# Nanobody changes against a Ruminococcus WXG100 protein

The target is a WXG100 family type VII secretion target from Ruminococcus.

Target sequence: MSEHTIRAQTEHPEEAILAFSKELGEYVDTMSRLFLQLKQEHANMHDFWRGEQYDRFSAFLDATVADAVKQLKLLHAMEGDLARKAKLLREAQRQ

Starting nanobody, numbered sequentially: EVQLVESGGGLVQAGGSLRLSCVASGIFSILFKVAWYRQPPGNERDWVATIKHAEIDYADSVKGRFTVSRDNAKNTLYLQMNSLEPEDTATYYCWDRTLKIWGQGTLVTVSS

Folding the sequences together gives this model.
Amino acid sequence: MSEHTIRAQTEHPEEAILAFSKELGEYVDTMSRLFLQLKQEHANMHDFWRGEQYDRFSAFLDATVADAVKQLKLLHAMEGDLARKAKLLREAQRQ
Amino acid sequence: EVQLVESGGGLVQAGGSLRLSCVASGIFSILFKVAWYRQPPGNERDWVATIKHAEIDYADSVKGRFTVSRDNAKNTLYLQMNSLEPEDTATYYCWDRTLKIWGQGTLVTVSS
């Protein structure tokens, strides 16, 4: 958590919520790319690694990625909900 | 394995319309943060539109003529292009910002 984010939380709560939403979005992006990279690197290993152990690891990785995709979809929805909540709070403070 | 595949390009006369599709396939077919870009012949890729959550932004040159939409059930992003002009001639690309992957592109040619 950056010092910029901490300062926003104390003075402008809608800005703190937006900052957290942005950080959550960056985490979702990074995790998505890391899982994709892991899948690609594992697939590339097939040129040099074959057999039952590879197949079992491949099945494990597929299941792990499928679960991760479910969680990433939920986190992505939360990112949007936080941004919407911050907008509503901002409008309430203007009134 | 993830692929973005654009389709719907073709030859159309000025004033016409086309609808482009971008279909995401594979286990990471999620389309969280996506955009349309276009590359005119001999030029660099230019931003056309972005969709993130419910928010859509357009380049000034296409506002009012182009509309982005999505079908989450089909993992498909659409670009409806109306009132096409010869200057809209380009290869149109789908870009997934989250995964940093491009589609292969679909060619749109607008004749005068």
């Amino acid at each position: 958590m950056s010092e910029h984010t901490i300062r926003a939380q104390t003075e402008h709560p809608e800005e703190a919520i937006l900052a957290f939403s942005k950080e959550l979005g960056e985490y979702v992006d990074t995790m998505s790319r890391l899982f994709l990279q892991l899948k690609q690197e594992h697939a590339n290993m097939h040129d040099f690694w074959r057999g039952e152990q590879y197949d079992r690891f491949s099945a494990f990785l597929d299941a792990t990625v499928a679960d991760a995709v479910k969680q990433l979809k939920l986190l992505h929805a939360m990112e949007g909900d936080l941004a919407r909540k911050a907008k509503l709070l901002r409008e309430a403070q203007r009134q | 394995e993830v692929q973005l595949v654009e389709s719907g390009g073709g030859l159309v006369q000025a004033g016409g319309s086309l609808r482009l599709s971008c279909v995401a396939s594979g286990i990471f077919s999620i389309l969280f943060k996506v955009a349309w870009y276009r590359q005119p012949p001999g030029n660099e890729r230019d931003w056309v539109a972005t969709i993130k959550h419910a928010e859509i932004d357009y380049a000034d040159s296409v506002k009012g003529r182009f509309t982005v939409s999505r079908d989450n059930a089909k993992n498909t992003l659409y670009l409806q292009m109306n009132s096409l002009e010869p200057e809209d001639t380009a290869t149109y690309y789908c870009w997934d910002r989250t995964l940093k992957i491009w589609g292969q592109g679909t060619l749109v040619t607008v004749s005068s």

Every structure and binding outcome here is computed rather than measured.

## Round 1: F32I

Binder Phe32, in CDR1, rests against target Val28, Leu72, Lys73 and His76. The binder bearing F32I is predicted to fall far below the starting design, which remains the baseline. It cannot be placed reliably, suggesting that isoleucine fills this site less well than a flat ring.

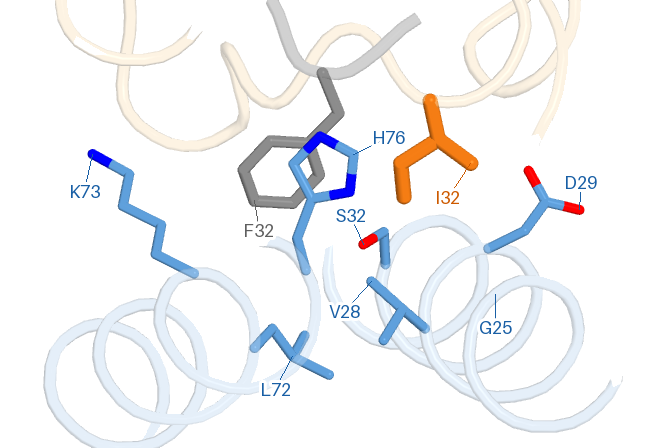
F32I near target Val28, Leu72 and His76, with the old side chain gray, the new orange and target residues blue. Each close-up shows one of several predicted models, with close polar atoms joined by dashes; some don't hold up in repeat predictions, and the text doesn't count them.

## Round 2: V34M and K100R

Consider binder Val34, which lacks steady contact, and Lys100, which lies against the like-charged target Arg33. V34M with K100R helps predicted binding, and both enter the baseline. Met34 and Arg100 behave as their predecessors did, so the contacts leave the gain unexplained.

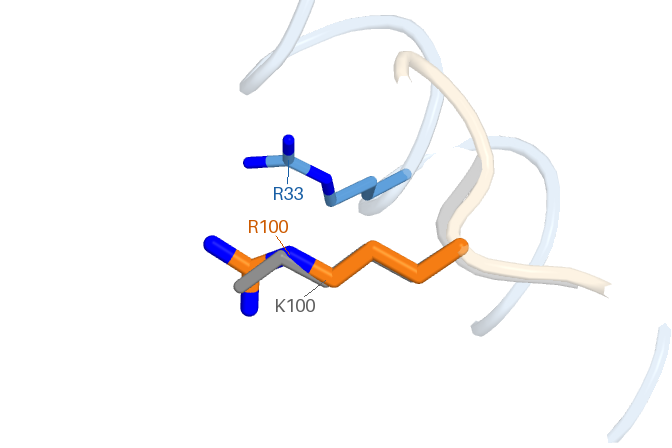
K100R beside target Arg33.

## Round 3: K33W and R100M

Binder Lys33 forms salt bridges with target Asp29 and Glu79, while Arg100 meets target Arg33. Judged against the baseline, this variant's predicted hold is far looser. No dependable pose emerges. A bulky tryptophan may fit poorly between the acids, though neither change is isolated.

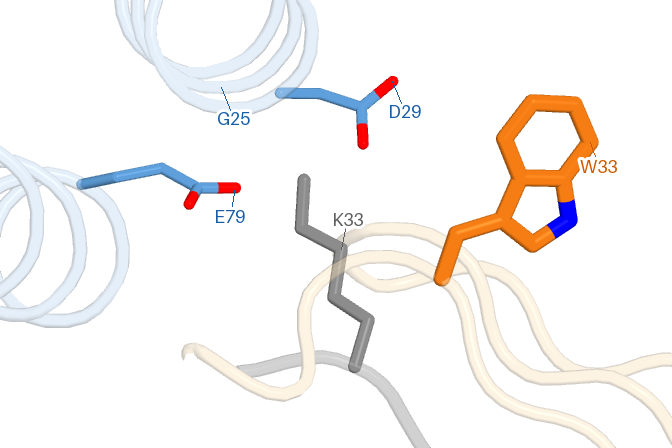
K33W near target Asp29 and Glu79.

## Round 4: F28D

Binder Phe28 covers target Ser32, Phe35, Leu36, Val65 and Val69. With F28D, the modelled binder underperforms the baseline. Asp28 only grazes target Val69 and Lys73, and binder Arg97 loses its bridge to target Asp29. A small, charged side chain probably suits this greasy patch poorly.

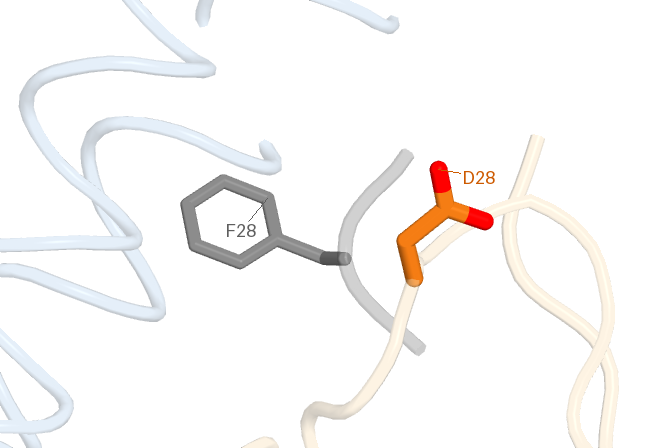
F28D, with the old binder laid onto the new pose.

## Round 5: I27F, I30V, F32W and L99W

Binder Ile27 touches target Val65 and Ala66, Ile30 skims the surface, Phe32 occupies its site, and Leu99 meets target Ser32 and Leu36. Together these changes badly hurt predicted binding. The pose becomes uncertain, perhaps because the larger rings crowd the interface.

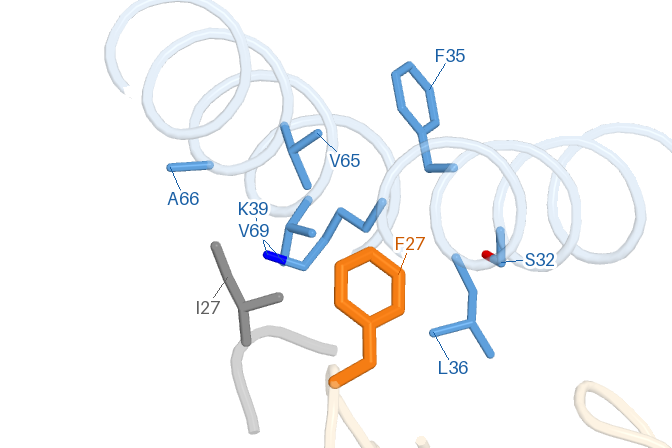
I27F near target Leu36, Val65 and Ala66.

## Round 6: K33R, H53Q, T98I and R100F

Binder Lys33 and Thr98 engage target Asp29, His53 hydrogen-bonds to target His76 and Gly80, and Arg100 adjoins target Arg33. The variant's computed hold is far looser than the baseline's. Binder Arg33 and Gln53 preserve most contacts, but Phe100 makes little contact, and the links from positions 97 and 98 to target Asp29 lose their polar bonds, a plausible cause.

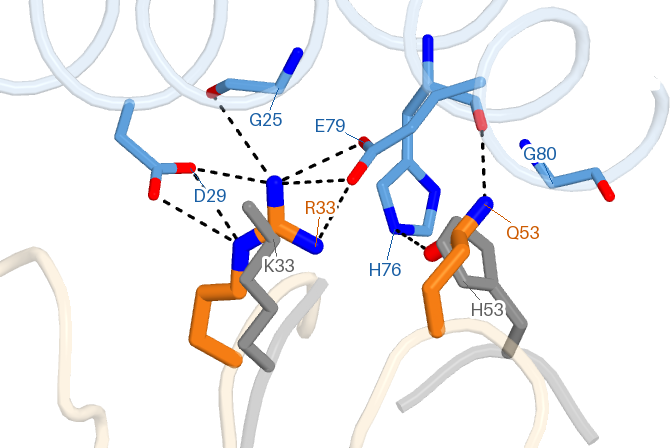
H53Q and K33R near target Asp29, His76 and Glu79.

## Round 7: T98I

Binder Thr98, in CDR3, hydrogen-bonds to target Asp29. The binder bearing T98I alone greatly underperforms the baseline in prediction. Ile98 keeps a backbone bond to target Arg33 and touches Asp29 and His76, but offers the acid no hydroxyl. That loss likely contributes to round 6 too.

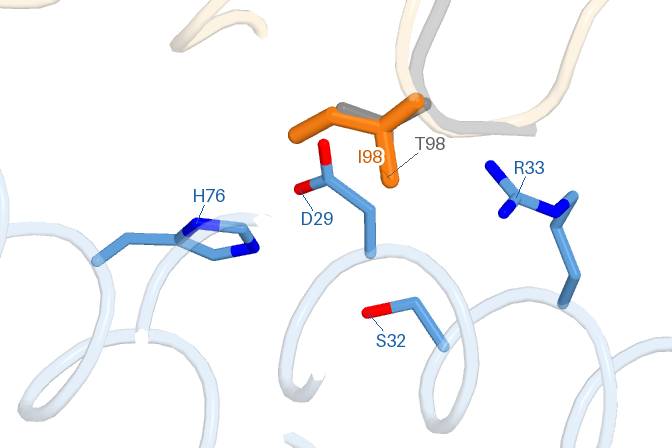
T98I near target Asp29, Arg33 and His76.

## Round 8: L99N

Now take L99N, where binder Leu99 sits against target Ser32 and Leu36. It severely hurts predicted binding. No convincing placement remains, probably because polar asparagine cannot replace leucine's nonpolar fit along the helix.

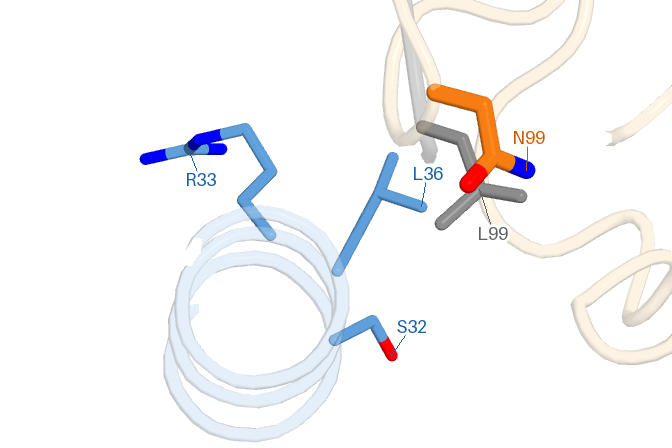
L99N near target Ser32 and Leu36.

## Round 9: S29A, K33H, K52Y and R97K

Binder Ser29 has no steady partner, while Lys33, Lys52 and Arg97 bridge to the target's Asp29 and Glu79 patch. Against the baseline, the predicted hold is far looser. All the new residues make only glancing contact, so losing these salt bridges together is a likely cause.

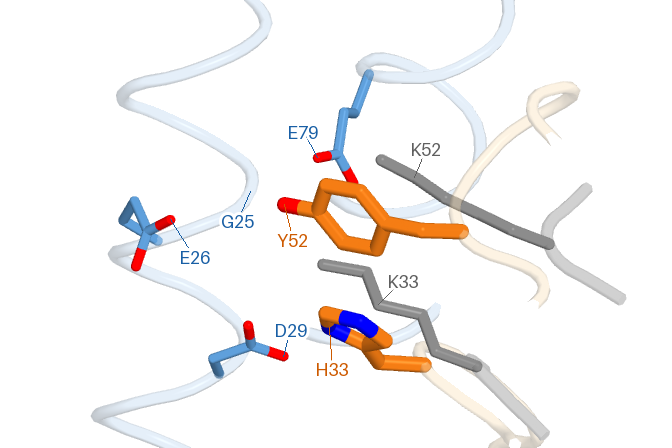
K33H and K52Y near target Glu26, Asp29 and Glu79.

## Round 10: A54E

Binder Ala54, in CDR2, makes no lasting contact. The binder bearing A54E is predicted to outperform the baseline and replaces it. Glu54 forms a salt bridge with target Arg84, and binder Glu1 reaches target Lys39. The new charge pair apparently outweighs the losses, which include binder Lys33's bridge to target Glu79.

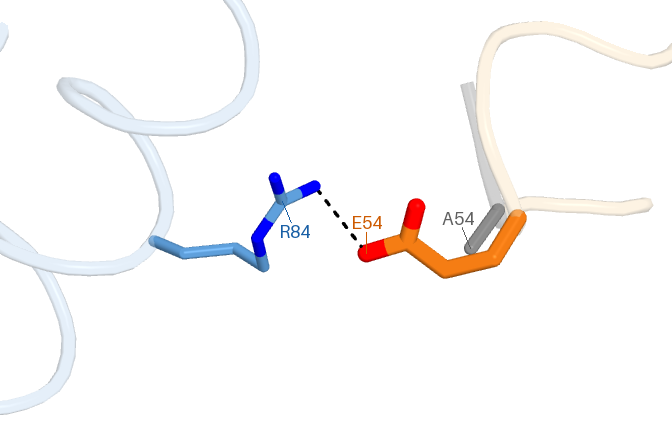
A54E beside target Arg84.

## Round 11: D57K

This change reverses the charge of binder Asp57, which has no steady target partner. It leaves predicted binding about the same and is not kept. Lys57 finds no partner either, which probably explains the tolerance.

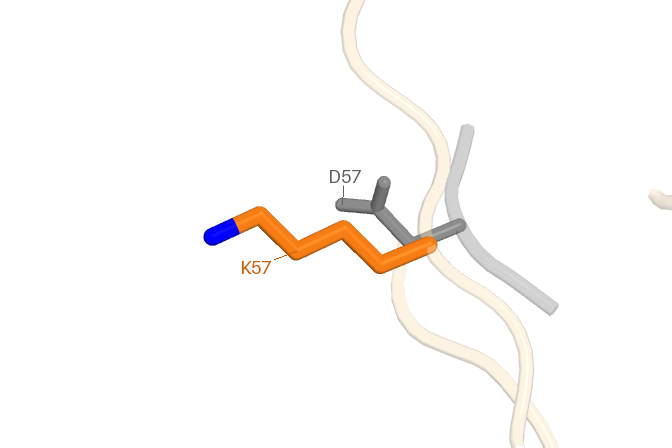
D57K, with no target residue close enough to draw.

## Round 12: I30P and E54D

Binder Ile30 brushes target Ser32, Val69 and Lys73, and Glu54 pairs with target Arg84. The variant's modelled hold is looser than the baseline's. Pro30 loses contact and Asp54 loses the salt bridge. Aspartate may be too short, or proline may distort CDR1.

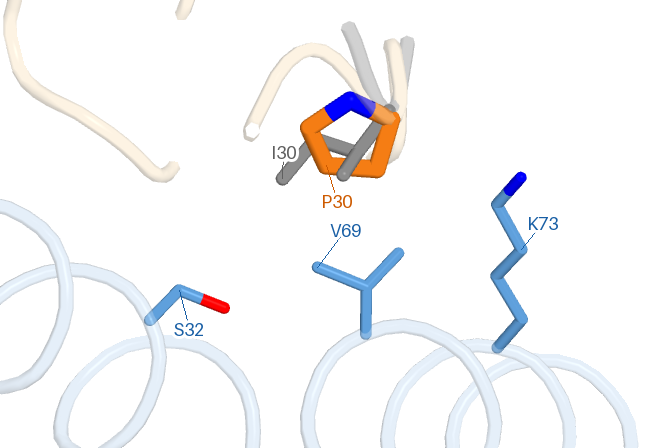
I30P near target Ser32, Val69 and Lys73.

## Round 13: E55D

Binder Glu55 only just reaches target Lys87. With E55D, the binder is predicted to perform like the baseline, which stays. Asp55 gains a salt bridge to that lysine, perhaps too exposed to water to add much.

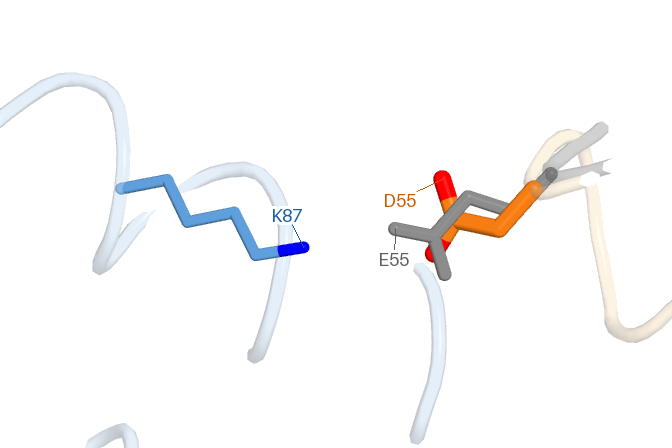
E55D beside target Lys87.

## Round 14: S29A, I30L, K33H and D57K

Binder Ser29 and Ile30 graze target Lys73, Lys33 bridges to target Asp29, and Asp57 lacks a partner. The combination helps predicted binding and becomes the baseline. Leu30 still touches lightly, the other new residues make no steady contact, and binder Ile27 leaves target Val65. These contacts do not account for the gain.

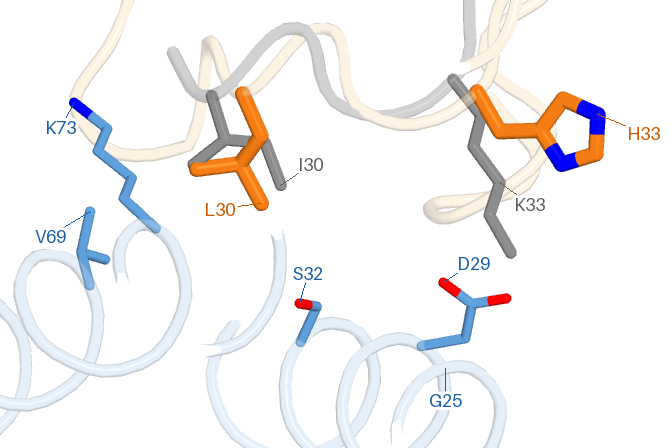
I30L and K33H near target Asp29, Val69 and Lys73.

## Round 15: I27F, E54K, L99I and R100K

Binder Ile27, Glu54, Leu99 and Arg100 meet target Ala66, Arg84, Leu36 and Arg33, respectively. Judged against the baseline, the expected hold is far looser. Phe27 shifts to target Lys39, Ile99 and Lys100 retain the old contacts, and Lys54 loses the salt bridge. Charge reversal near target Arg84 is a plausible but unisolated cause.

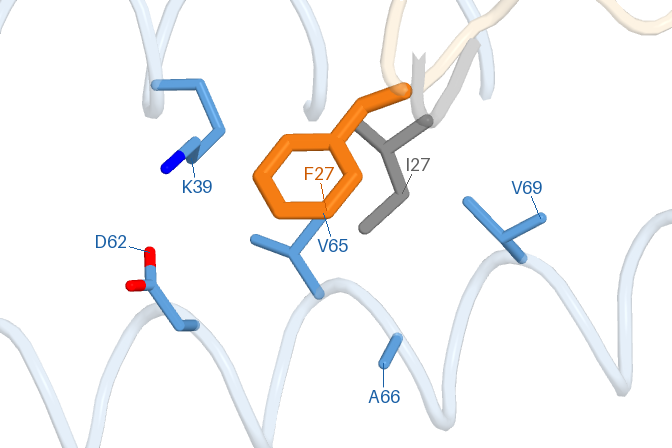
I27F near target Lys39, Val65 and Ala66.

## Round 16: R100Y

Binder Arg100 lies against target Arg33 despite their shared charge. The binder bearing R100Y performs like the baseline in prediction and is not adopted. Tyr100 keeps the contact without the charge, suggesting that repulsion costs little here.

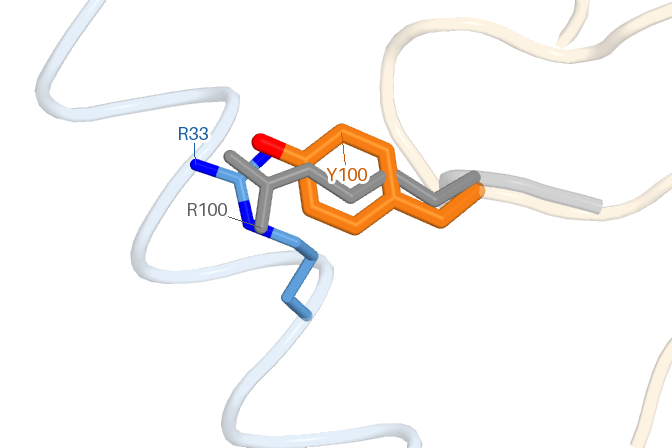
R100Y beside target Arg33.

## Round 17: I27L and F32V

Binder Ile27 touches target Ala66, and Phe32 still nestles among target Val28, Leu72, Lys73 and His76. The paired changes sharply hurt predicted binding. The pose is unresolved, as with F32I, which points toward the missing ring.

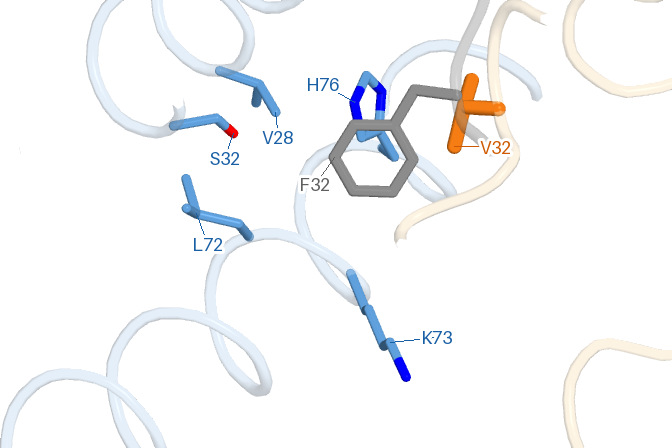
F32V near target Val28, Leu72 and His76.

## Round 18: F32S and T98P

Binder Phe32 fills that same site, and Thr98 hydrogen-bonds to target Asp29. The variant's predicted hold is far looser than the baseline's. Binder Ser32 retains only target His76, and Pro98 loses the bond to Asp29. Both losses probably matter.

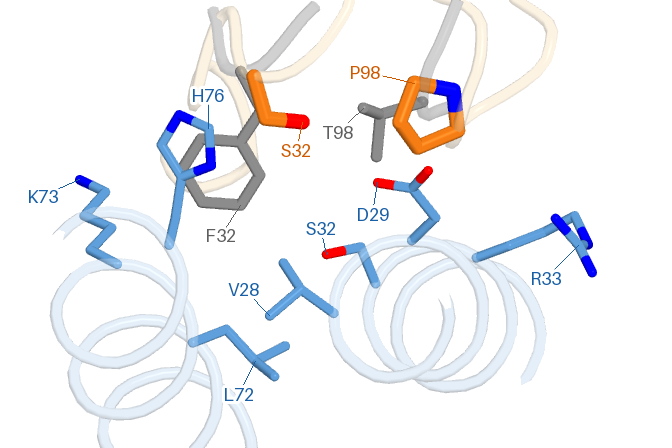
F32S and T98P near target Asp29, Leu72 and His76.

## Round 19: I27T, F32I, K52R and R100L

Binder Ile27, Phe32, Lys52 and Arg100 contact target Ala66, the Leu72 site, Glu79 and Arg33, respectively. The changed binder is predicted to underperform the baseline by a wide margin. Arg52 bridges to target Asp29 and Glu79, but Thr27 and Leu100 make faint contact, and Ile32 reaches only target His76. Ring loss again seems the likeliest cause.

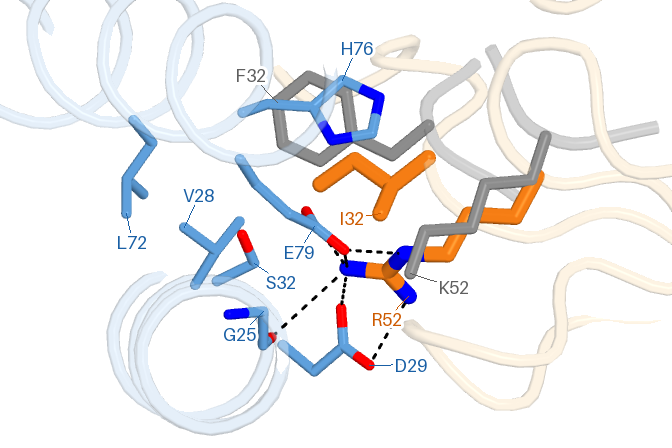
F32I and K52R near target Asp29, His76 and Glu79.

## V34M, K100R, A54E, S29A, I30L, K33H and D57K together

The best design is the round 14 baseline, predicted to bind far better than the start, with a confidently modelled interface.

Final sequence: EVQLVESGGGLVQAGGSLRLSCVASGIFALLFHMAWYRQPPGNERDWVATIKHEEIKYADSVKGRFTVSRDNAKNTLYLQMNSLEPEDTATYYCWDRTLRIWGQGTLVTVSS

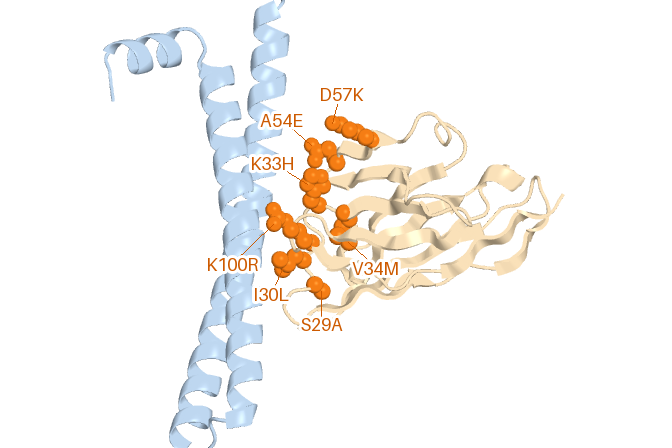
The final complex, with the target pale blue, the binder pale orange and changed side chains as orange spheres.

The predictions favor a nonpolar core on the binder: Phe28 over target Phe35, Leu36, Val65 and Val69, Phe32 among target Val28, Leu72, Lys73 and His76, and Leu99 against target Ser32 and Leu36. Around it, they favor the Thr98 hydroxyl facing target Asp29, glutamate at 54 reaching target Arg84, and probably a positive residue at 52 beside target Glu79. Binder positions 55, 57 and 100 tolerate some variation, and Lys33's salt bridges can be dispensable.

They disfavor smaller side chains at binder position 32, small polar or charged ones at 28 or 99, and loss of the hydroxyl at 98. Less certainly, since the changes come in groups, they also argue against adding several bulky rings, removing the salt bridges to the acidic patch all at once, and shortening Glu54 or reversing its charge.